# Substitutions in a nanobody against a stress-response A/B barrel protein

The target was a stress-response A/B barrel domain-containing protein from Hyphomicrobiales.

Target sequence: MTIRHVVLFDYADVPEREIQEVIAGLNALPGKIPEILDWSLTEDLGKRAGSFRYCLIAHFEDMATMERYLAHPEHEKAVARAMPILTRLAEHDHLV

Starting nanobody, numbered sequentially along the chain: QVQLVETGGGLVQPGGSLRLSCTASGFTSSESLENWVRQAPGKGLEWLSSIRTDTGKKLYADSVKGRFTISRDNAKNTLYLQMNSLQPDDTAVYFCAKFALEPNGIWTLYWGQGTQVTVSS

Nothing was measured at the bench, so all structures and effects on binding described here are computed predictions.

## Step 1: L33->I

The substitution L33->I in the binder's CDR1 left the modelled interaction essentially unchanged. Neither leucine nor isoleucine held a consistent contact with the target, so moving the side chain's branch point probably mattered little here. Elsewhere, binder F99 lost its contact with target L86, at no evident cost. The starting design remained the current lead.

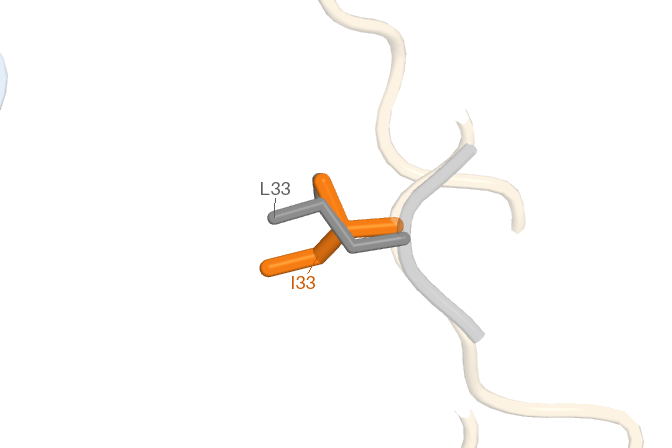
L33->I, with the old side chain in gray and the new one in orange; target residues, blue in these close-ups, are too distant to appear here. Here and below, any dashes link polar atoms that lie close in one sampled model; the text counts only contacts that most of the models share.

## Step 2: N35->E and W107->M

Combining N35->E in CDR1 with W107->M in CDR3 gave a much poorer predicted binder, which could no longer be placed reliably on the target. In the current lead, N35 rested against M83 on a target helix. Binder W107 lay against target L89 and was hydrogen-bonded to it, backbone to backbone. A charge beside methionine could have been costly, as could the loss of the broad indole ring, but the two effects could not be separated. Both substitutions were dropped.

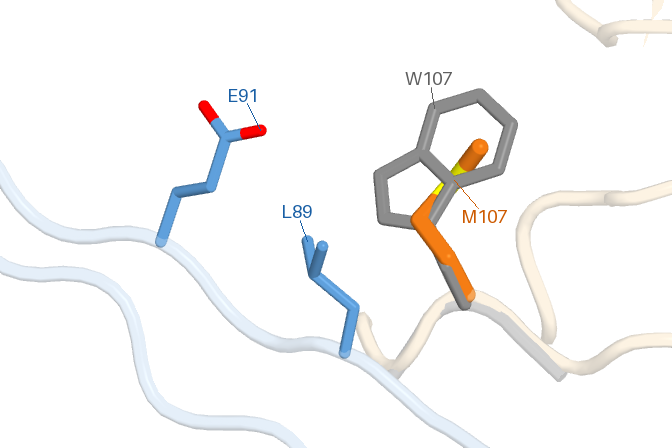
W107->M, shown with target L89 and E91.

## Step 3: F99->L

With F99->L in CDR3, the modelled interaction got stronger. The phenylalanine had touched target L86 and L89, and leucine kept those contacts while also reaching M83. These target side chains form a nonpolar, nonaromatic patch, and a smaller, branched residue may have settled into it more easily than a flat ring. This design became the current lead.

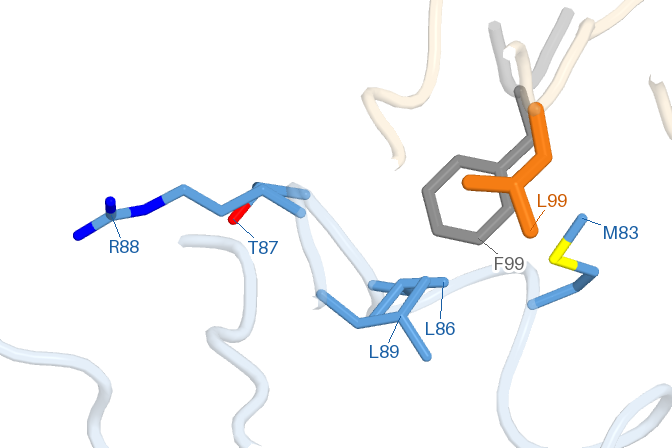
F99->L, with target M83, L86, T87, R88 and L89.

## Step 4: L59->M

The design carrying L59->M in CDR2 was expected to be a weaker binder than the current lead. Leucine only grazed target E76, whereas methionine lay more fully against it, so the contacts alone did not explain the loss. Possibly a flexible, nonpolar chain gained too little from lying beside a glutamate to pay for being held still. L59 was retained.

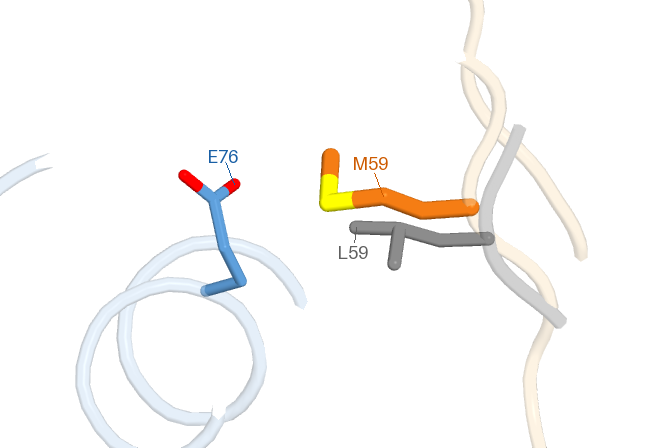
L59->M beside target E76.

## Step 5: K57->T and I106->L

When K57->T in CDR2 was paired with I106->L in CDR3, the modelled interaction got much weaker. Binder K57 had formed a salt bridge with target E76, and I106 had leaned on F52 in a target loop. The variant had no dependable binding geometry. Threonine is short and neutral and cannot replace that ion pair, while leucine keeps isoleucine's size but changes its shape. Either could have been responsible, and neither was kept.

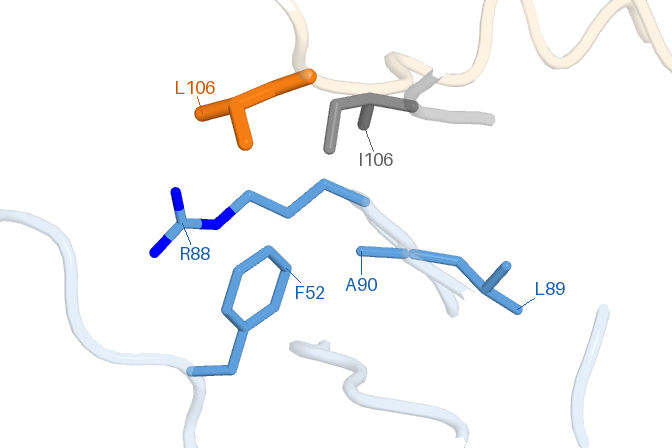
I106->L, with target F52, R88, L89 and A90.

## Step 6: I106->M and W107->M

The adjacent CDR3 substitutions I106->M and W107->M produced a far poorer predicted binder. The original pair had met target F52 and L89, with the backbone of W107 bonded to the target strand, and no convincing complex emerged without them. Methionine is also hydrophobic, which suggested that this stretch needed a particular shape or stiffness as well as a greasy surface. The current lead stood.

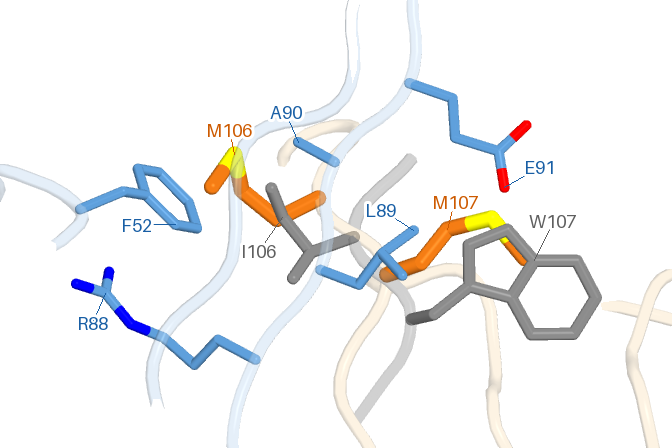
I106->M and W107->M, with target F52, R88, L89, A90 and E91.

## Step 7: T108->W

After T108->W in CDR3, the design was neither a better nor a poorer predicted binder. Threonine had brushed target T87 and R88, and tryptophan made fuller contact with R88. An indole can stack favorably against arginine, but the added contact brought no net gain. The position evidently had room for a large side chain, and the substitution was not carried forward.

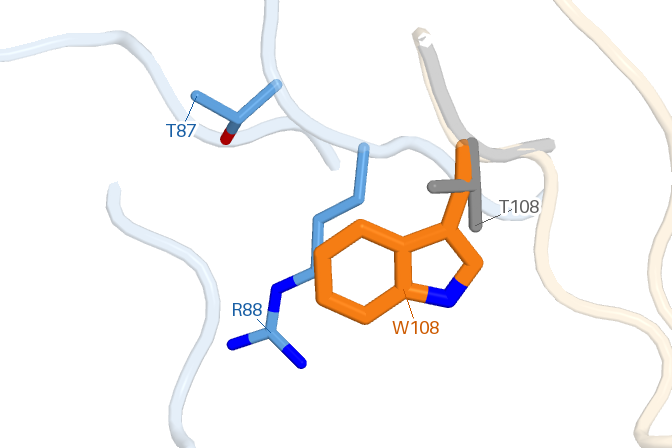
T108->W next to target T87 and R88.

## Step 8: I106->R

On its own, I106->R in CDR3 made the modelled interaction far weaker. Isoleucine had offered a compact nonpolar surface to target F52, and with arginine the nanobody's placement became uncertain. A long, positively charged side chain would plausibly be unwelcome so near target R88, besides being a poor match for isoleucine's shape. The current lead kept I106.

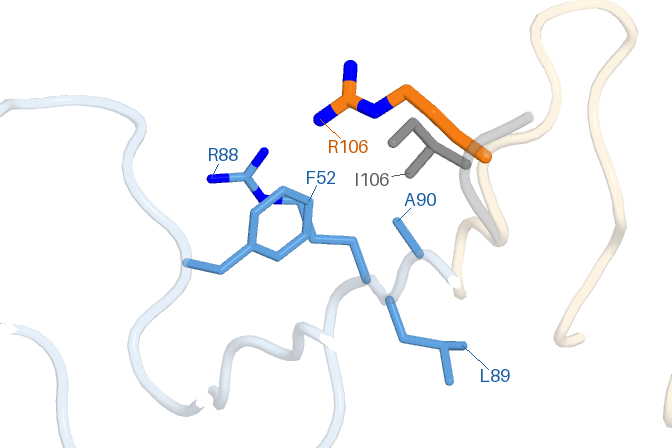
I106->R, with the variant laid onto the earlier design's pose beside target F52, R88, L89 and A90.

## Step 9: I106->Q

The I106->Q variant was expected to be a much weaker binder. No trustworthy bound arrangement replaced the one in which isoleucine met target F52. Since glutamine is neutral, charge repulsion could not be the whole explanation for this position's sensitivity. The loss of a hydrophobic, beta-branched side chain fitted both single substitutions better, and isoleucine stayed.

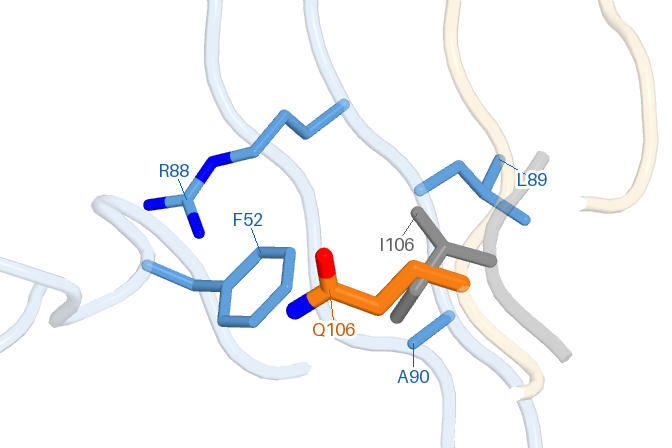
I106->Q, with target F52, R88, L89 and A90.

## Step 10: L109->F

Introducing L109->F in CDR3 yielded a much poorer predicted binder. Leucine had nestled among target M83, L86 and T87, where the helix gives way to a strand, and its main chain was hydrogen-bonded to that of T87. The phenylalanine variant could not be positioned with confidence. A rigid ring may have been too bulky to fit while leaving the backbones close enough to pair. It was discarded.

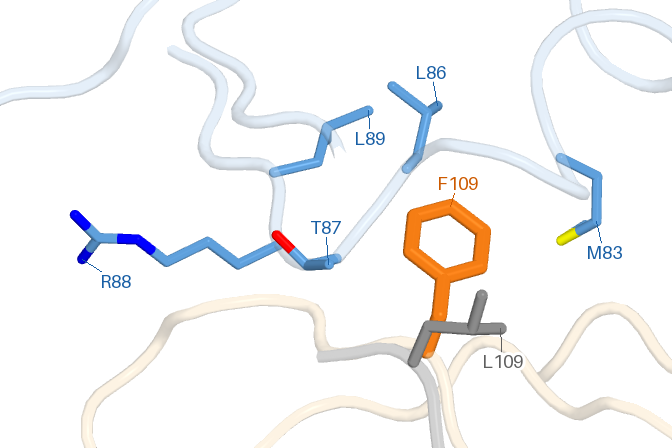
L109->F, with target M83, L86, T87, R88 and L89.

## Step 11: I106->V and L109->I

The modelled interaction stayed about the same with I106->V and L109->I together in CDR3. Valine preserved the contact with target F52 and also met R88. Isoleucine at 109 reproduced leucine's contacts with target M83, L86 and T87, including the backbone hydrogen bond, although binder L99 lost touch with target L86. Both positions thus seemed to accept modest aliphatic changes, with valine notably preserving the beta branch at 106. The current lead was not replaced.

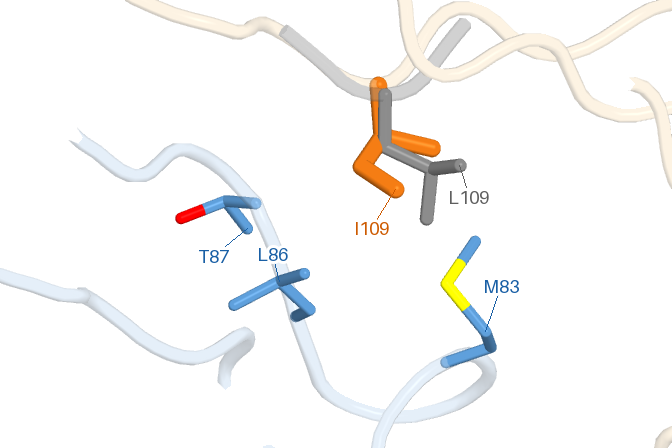
L109->I among target M83, L86 and T87.

## Step 12: K57->R and I106->W

With K57->R in CDR2 and I106->W in CDR3, the nanobody was expected to be a far weaker binder. It had no well-defined position on the target, so its new contacts could not be read. Arginine could in principle have maintained lysine's salt bridge to target E76, whereas tryptophan put far more bulk beside target F52. That made position 106 the likelier cause, though K57->R was never tested alone. Neither substitution was adopted.

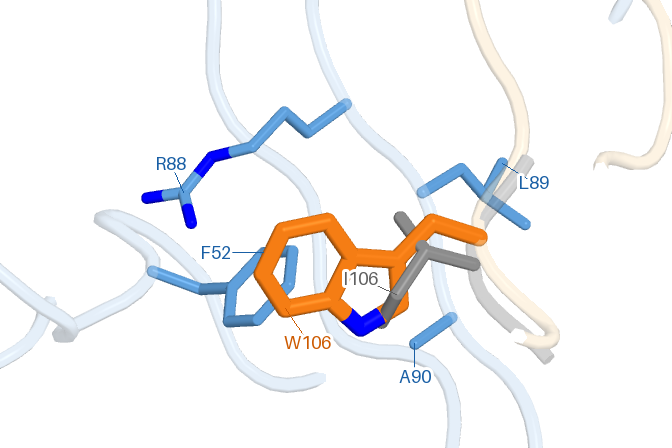
I106->W, with target F52, R88, L89 and A90.

## Step 13: L59->N and L109->F

Pairing L59->N in CDR2 with L109->F in CDR3 left the modelled interaction much weaker, with no reliable complex to inspect. In the current lead, L59 only skimmed target E76, while L109 sat against target M83, L86 and T87. L109->F had already caused a large loss by itself and was enough to account for this one. The asparagine did not rescue it, and the pair was set aside.

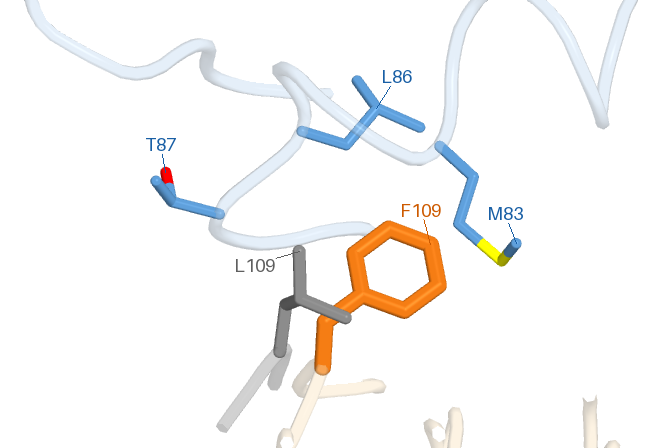
L109->F, shown with target M83, L86 and T87.

## Step 14: W107->Y and L109->Y

The CDR3 substitutions W107->Y and L109->Y made a far poorer predicted binder, whose binding mode was unresolved. Both original residues had paired their backbones with the target strand, W107 with L89 and L109 with T87. Such bonds do not involve side chains directly, but they depend on the side chains fitting. Tyrosine at 109 probably shared phenylalanine's difficulty, leaving the effect of tyrosine at 107 unknown. The current lead was unchanged.

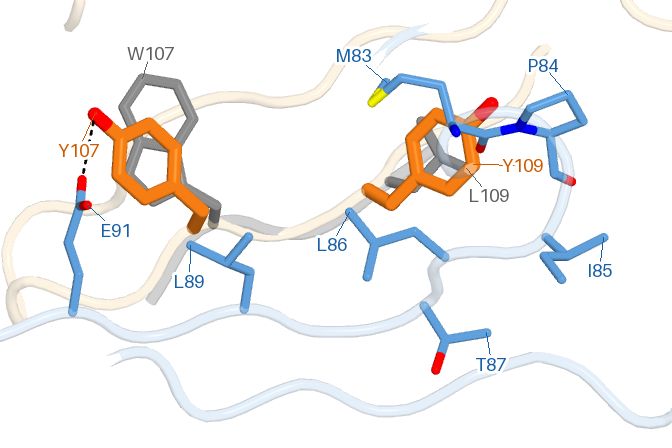
W107->Y and L109->Y, with target M83, P84, I85, L86, T87, L89 and E91.

## Step 15: E31->I

Following E31->I in CDR1, the modelled interaction got much weaker. Neither residue made a persistent contact with the target, so the contacts offered no explanation. An effect on loop conformation or overall charge was conceivable, but only as a guess. E31 was kept.

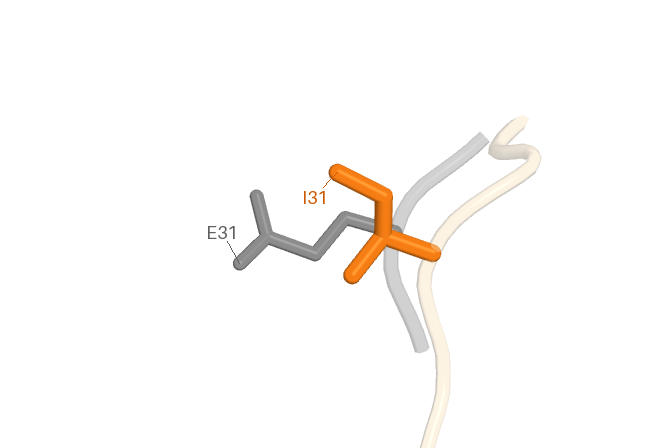
E31->I, with no target residue near enough to be drawn.

## Step 16: T108->E and L109->M

Together, T108->E and L109->M in CDR3 gave a much better predicted binder. The pattern of contacts hardly revealed why. Glutamate, like threonine, only brushed target T87 and R88, and methionine retained leucine's contacts with target M83, L86 and T87, along with the backbone bond to T87.

The glutamate may have felt an attraction to target R88 without forming a salt bridge, and the unbranched methionine may have adapted more closely to a site that seemed to exclude rings. Neither substitution was made alone, so the credit belonged to the pair. Both joined L99 in the current lead.

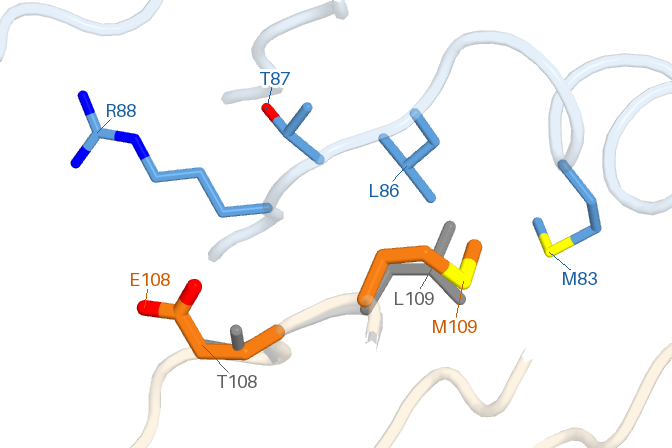
T108->E and L109->M, with target M83, L86, T87 and R88.

## Step 17: L33->I and R52->Y

Adding L33->I in CDR1 and R52->Y in CDR2 made the modelled interaction stronger. By now binder L33 was in contact with target M83, and isoleucine maintained that contact. Binder R52 had lacked a steady partner, whereas tyrosine lightly touched V79 on the target helix.

An uncharged ring might suit that nonpolar neighbor better than arginine did. L33->I had been neutral in step 1, but position 33 had not then reached the target, so the gain could not be assigned to tyrosine alone. The design with both became the current lead.

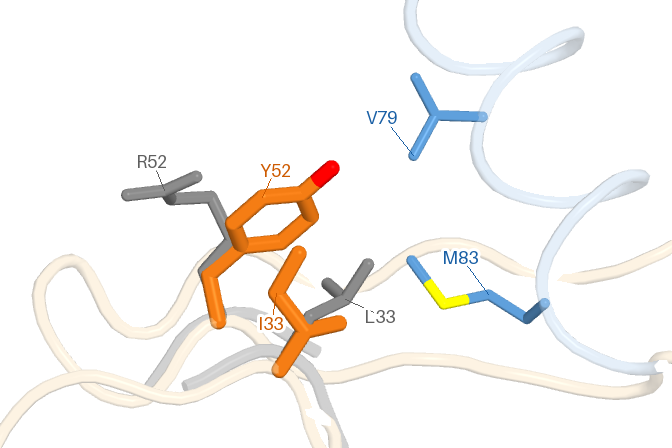
L33->I and R52->Y, with target V79 and M83.

## Step 18: T55->S and P103->D

A design with T55->S in CDR2 and P103->D in CDR3 was expected to be about as strong a binder as the current lead. Neither position engaged the target consistently, before or after. Even exchanging a rigid proline for a charged residue was tolerated, perhaps because that part of the loop faced solvent. These substitutions were not taken up.

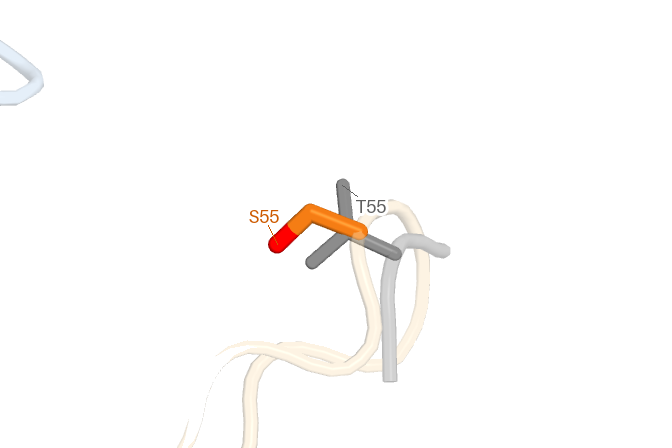
T55->S, with no target residue close enough to show.

## Step 19: I33->Y and N35->D

The CDR1 pair I33->Y and N35->D resulted in a much poorer predicted binder. Both original residues had rested on target M83. Tyrosine still did, but aspartate made only glancing contact. Farther away, binder I106 gained contacts with target F52 and R88, while binder W107 lost a hydrogen bond to target E91, suggesting that the interface had shifted. A carboxylate beside methionine, crowding by the ring, or both could have been responsible. The current lead was retained.

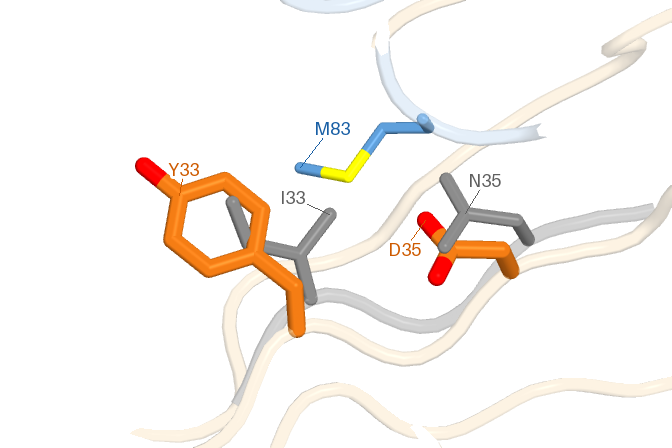
I33->Y and N35->D beside target M83.

## The resulting design and what the target favors

The best design overall came from step 17 and carried L33->I, R52->Y, F99->L, T108->E and L109->M. It was a far better predicted binder than the starting nanobody, and its interface was modelled with confidence.

Final sequence: QVQLVETGGGLVQPGGSLRLSCTASGFTSSESIENWVRQAPGKGLEWLSSIYTDTGKKLYADSVKGRFTISRDNAKNTLYLQMNSLQPDDTAVYFCAKLALEPNGIWEMYWGQGTQVTVSS

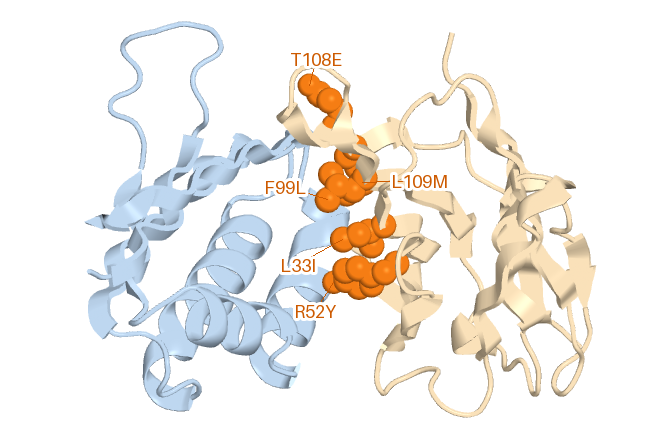
The whole final complex, with the target in pale blue, the binder in pale orange and the side chains that differ from the start as orange spheres.

In this complex, target M83 was surrounded by binder I33, N35, W47, L99 and M109. Framework residues V37, L45, W47 and W111 covered target P84, though none of them was varied. CDR3 ran along the target strand, with the backbones of W107 and M109 bonded to target L89 and T87, and W107 also hydrogen-bonded to target E91. Binder K57 formed a salt bridge with target E76, with L59 alongside.

The predictions favor nonpolar, nonaromatic side chains against target M83 and L86: leucine at binder position 99, and methionine at 109 in combination with glutamate at 108. They also favor isoleucine at 33 together with tyrosine at 52. Position 106 appears to need a small, beta-branched hydrophobic residue, even though I106 was not among the final design's steady contacts. Keeping N35, K57 and W107 looks prudent, with the caveat that each was only ever changed alongside another residue.

The predictions argue against aromatic rings at 109, arginine or glutamine at 106, methionine at 59 and isoleucine in place of E31, and more tentatively against an acidic residue at 35. Added contact alone did not improve predicted binding. The favored designs appear to be those whose side chains fit around target M83 while leaving CDR3 paired with the neighboring strand.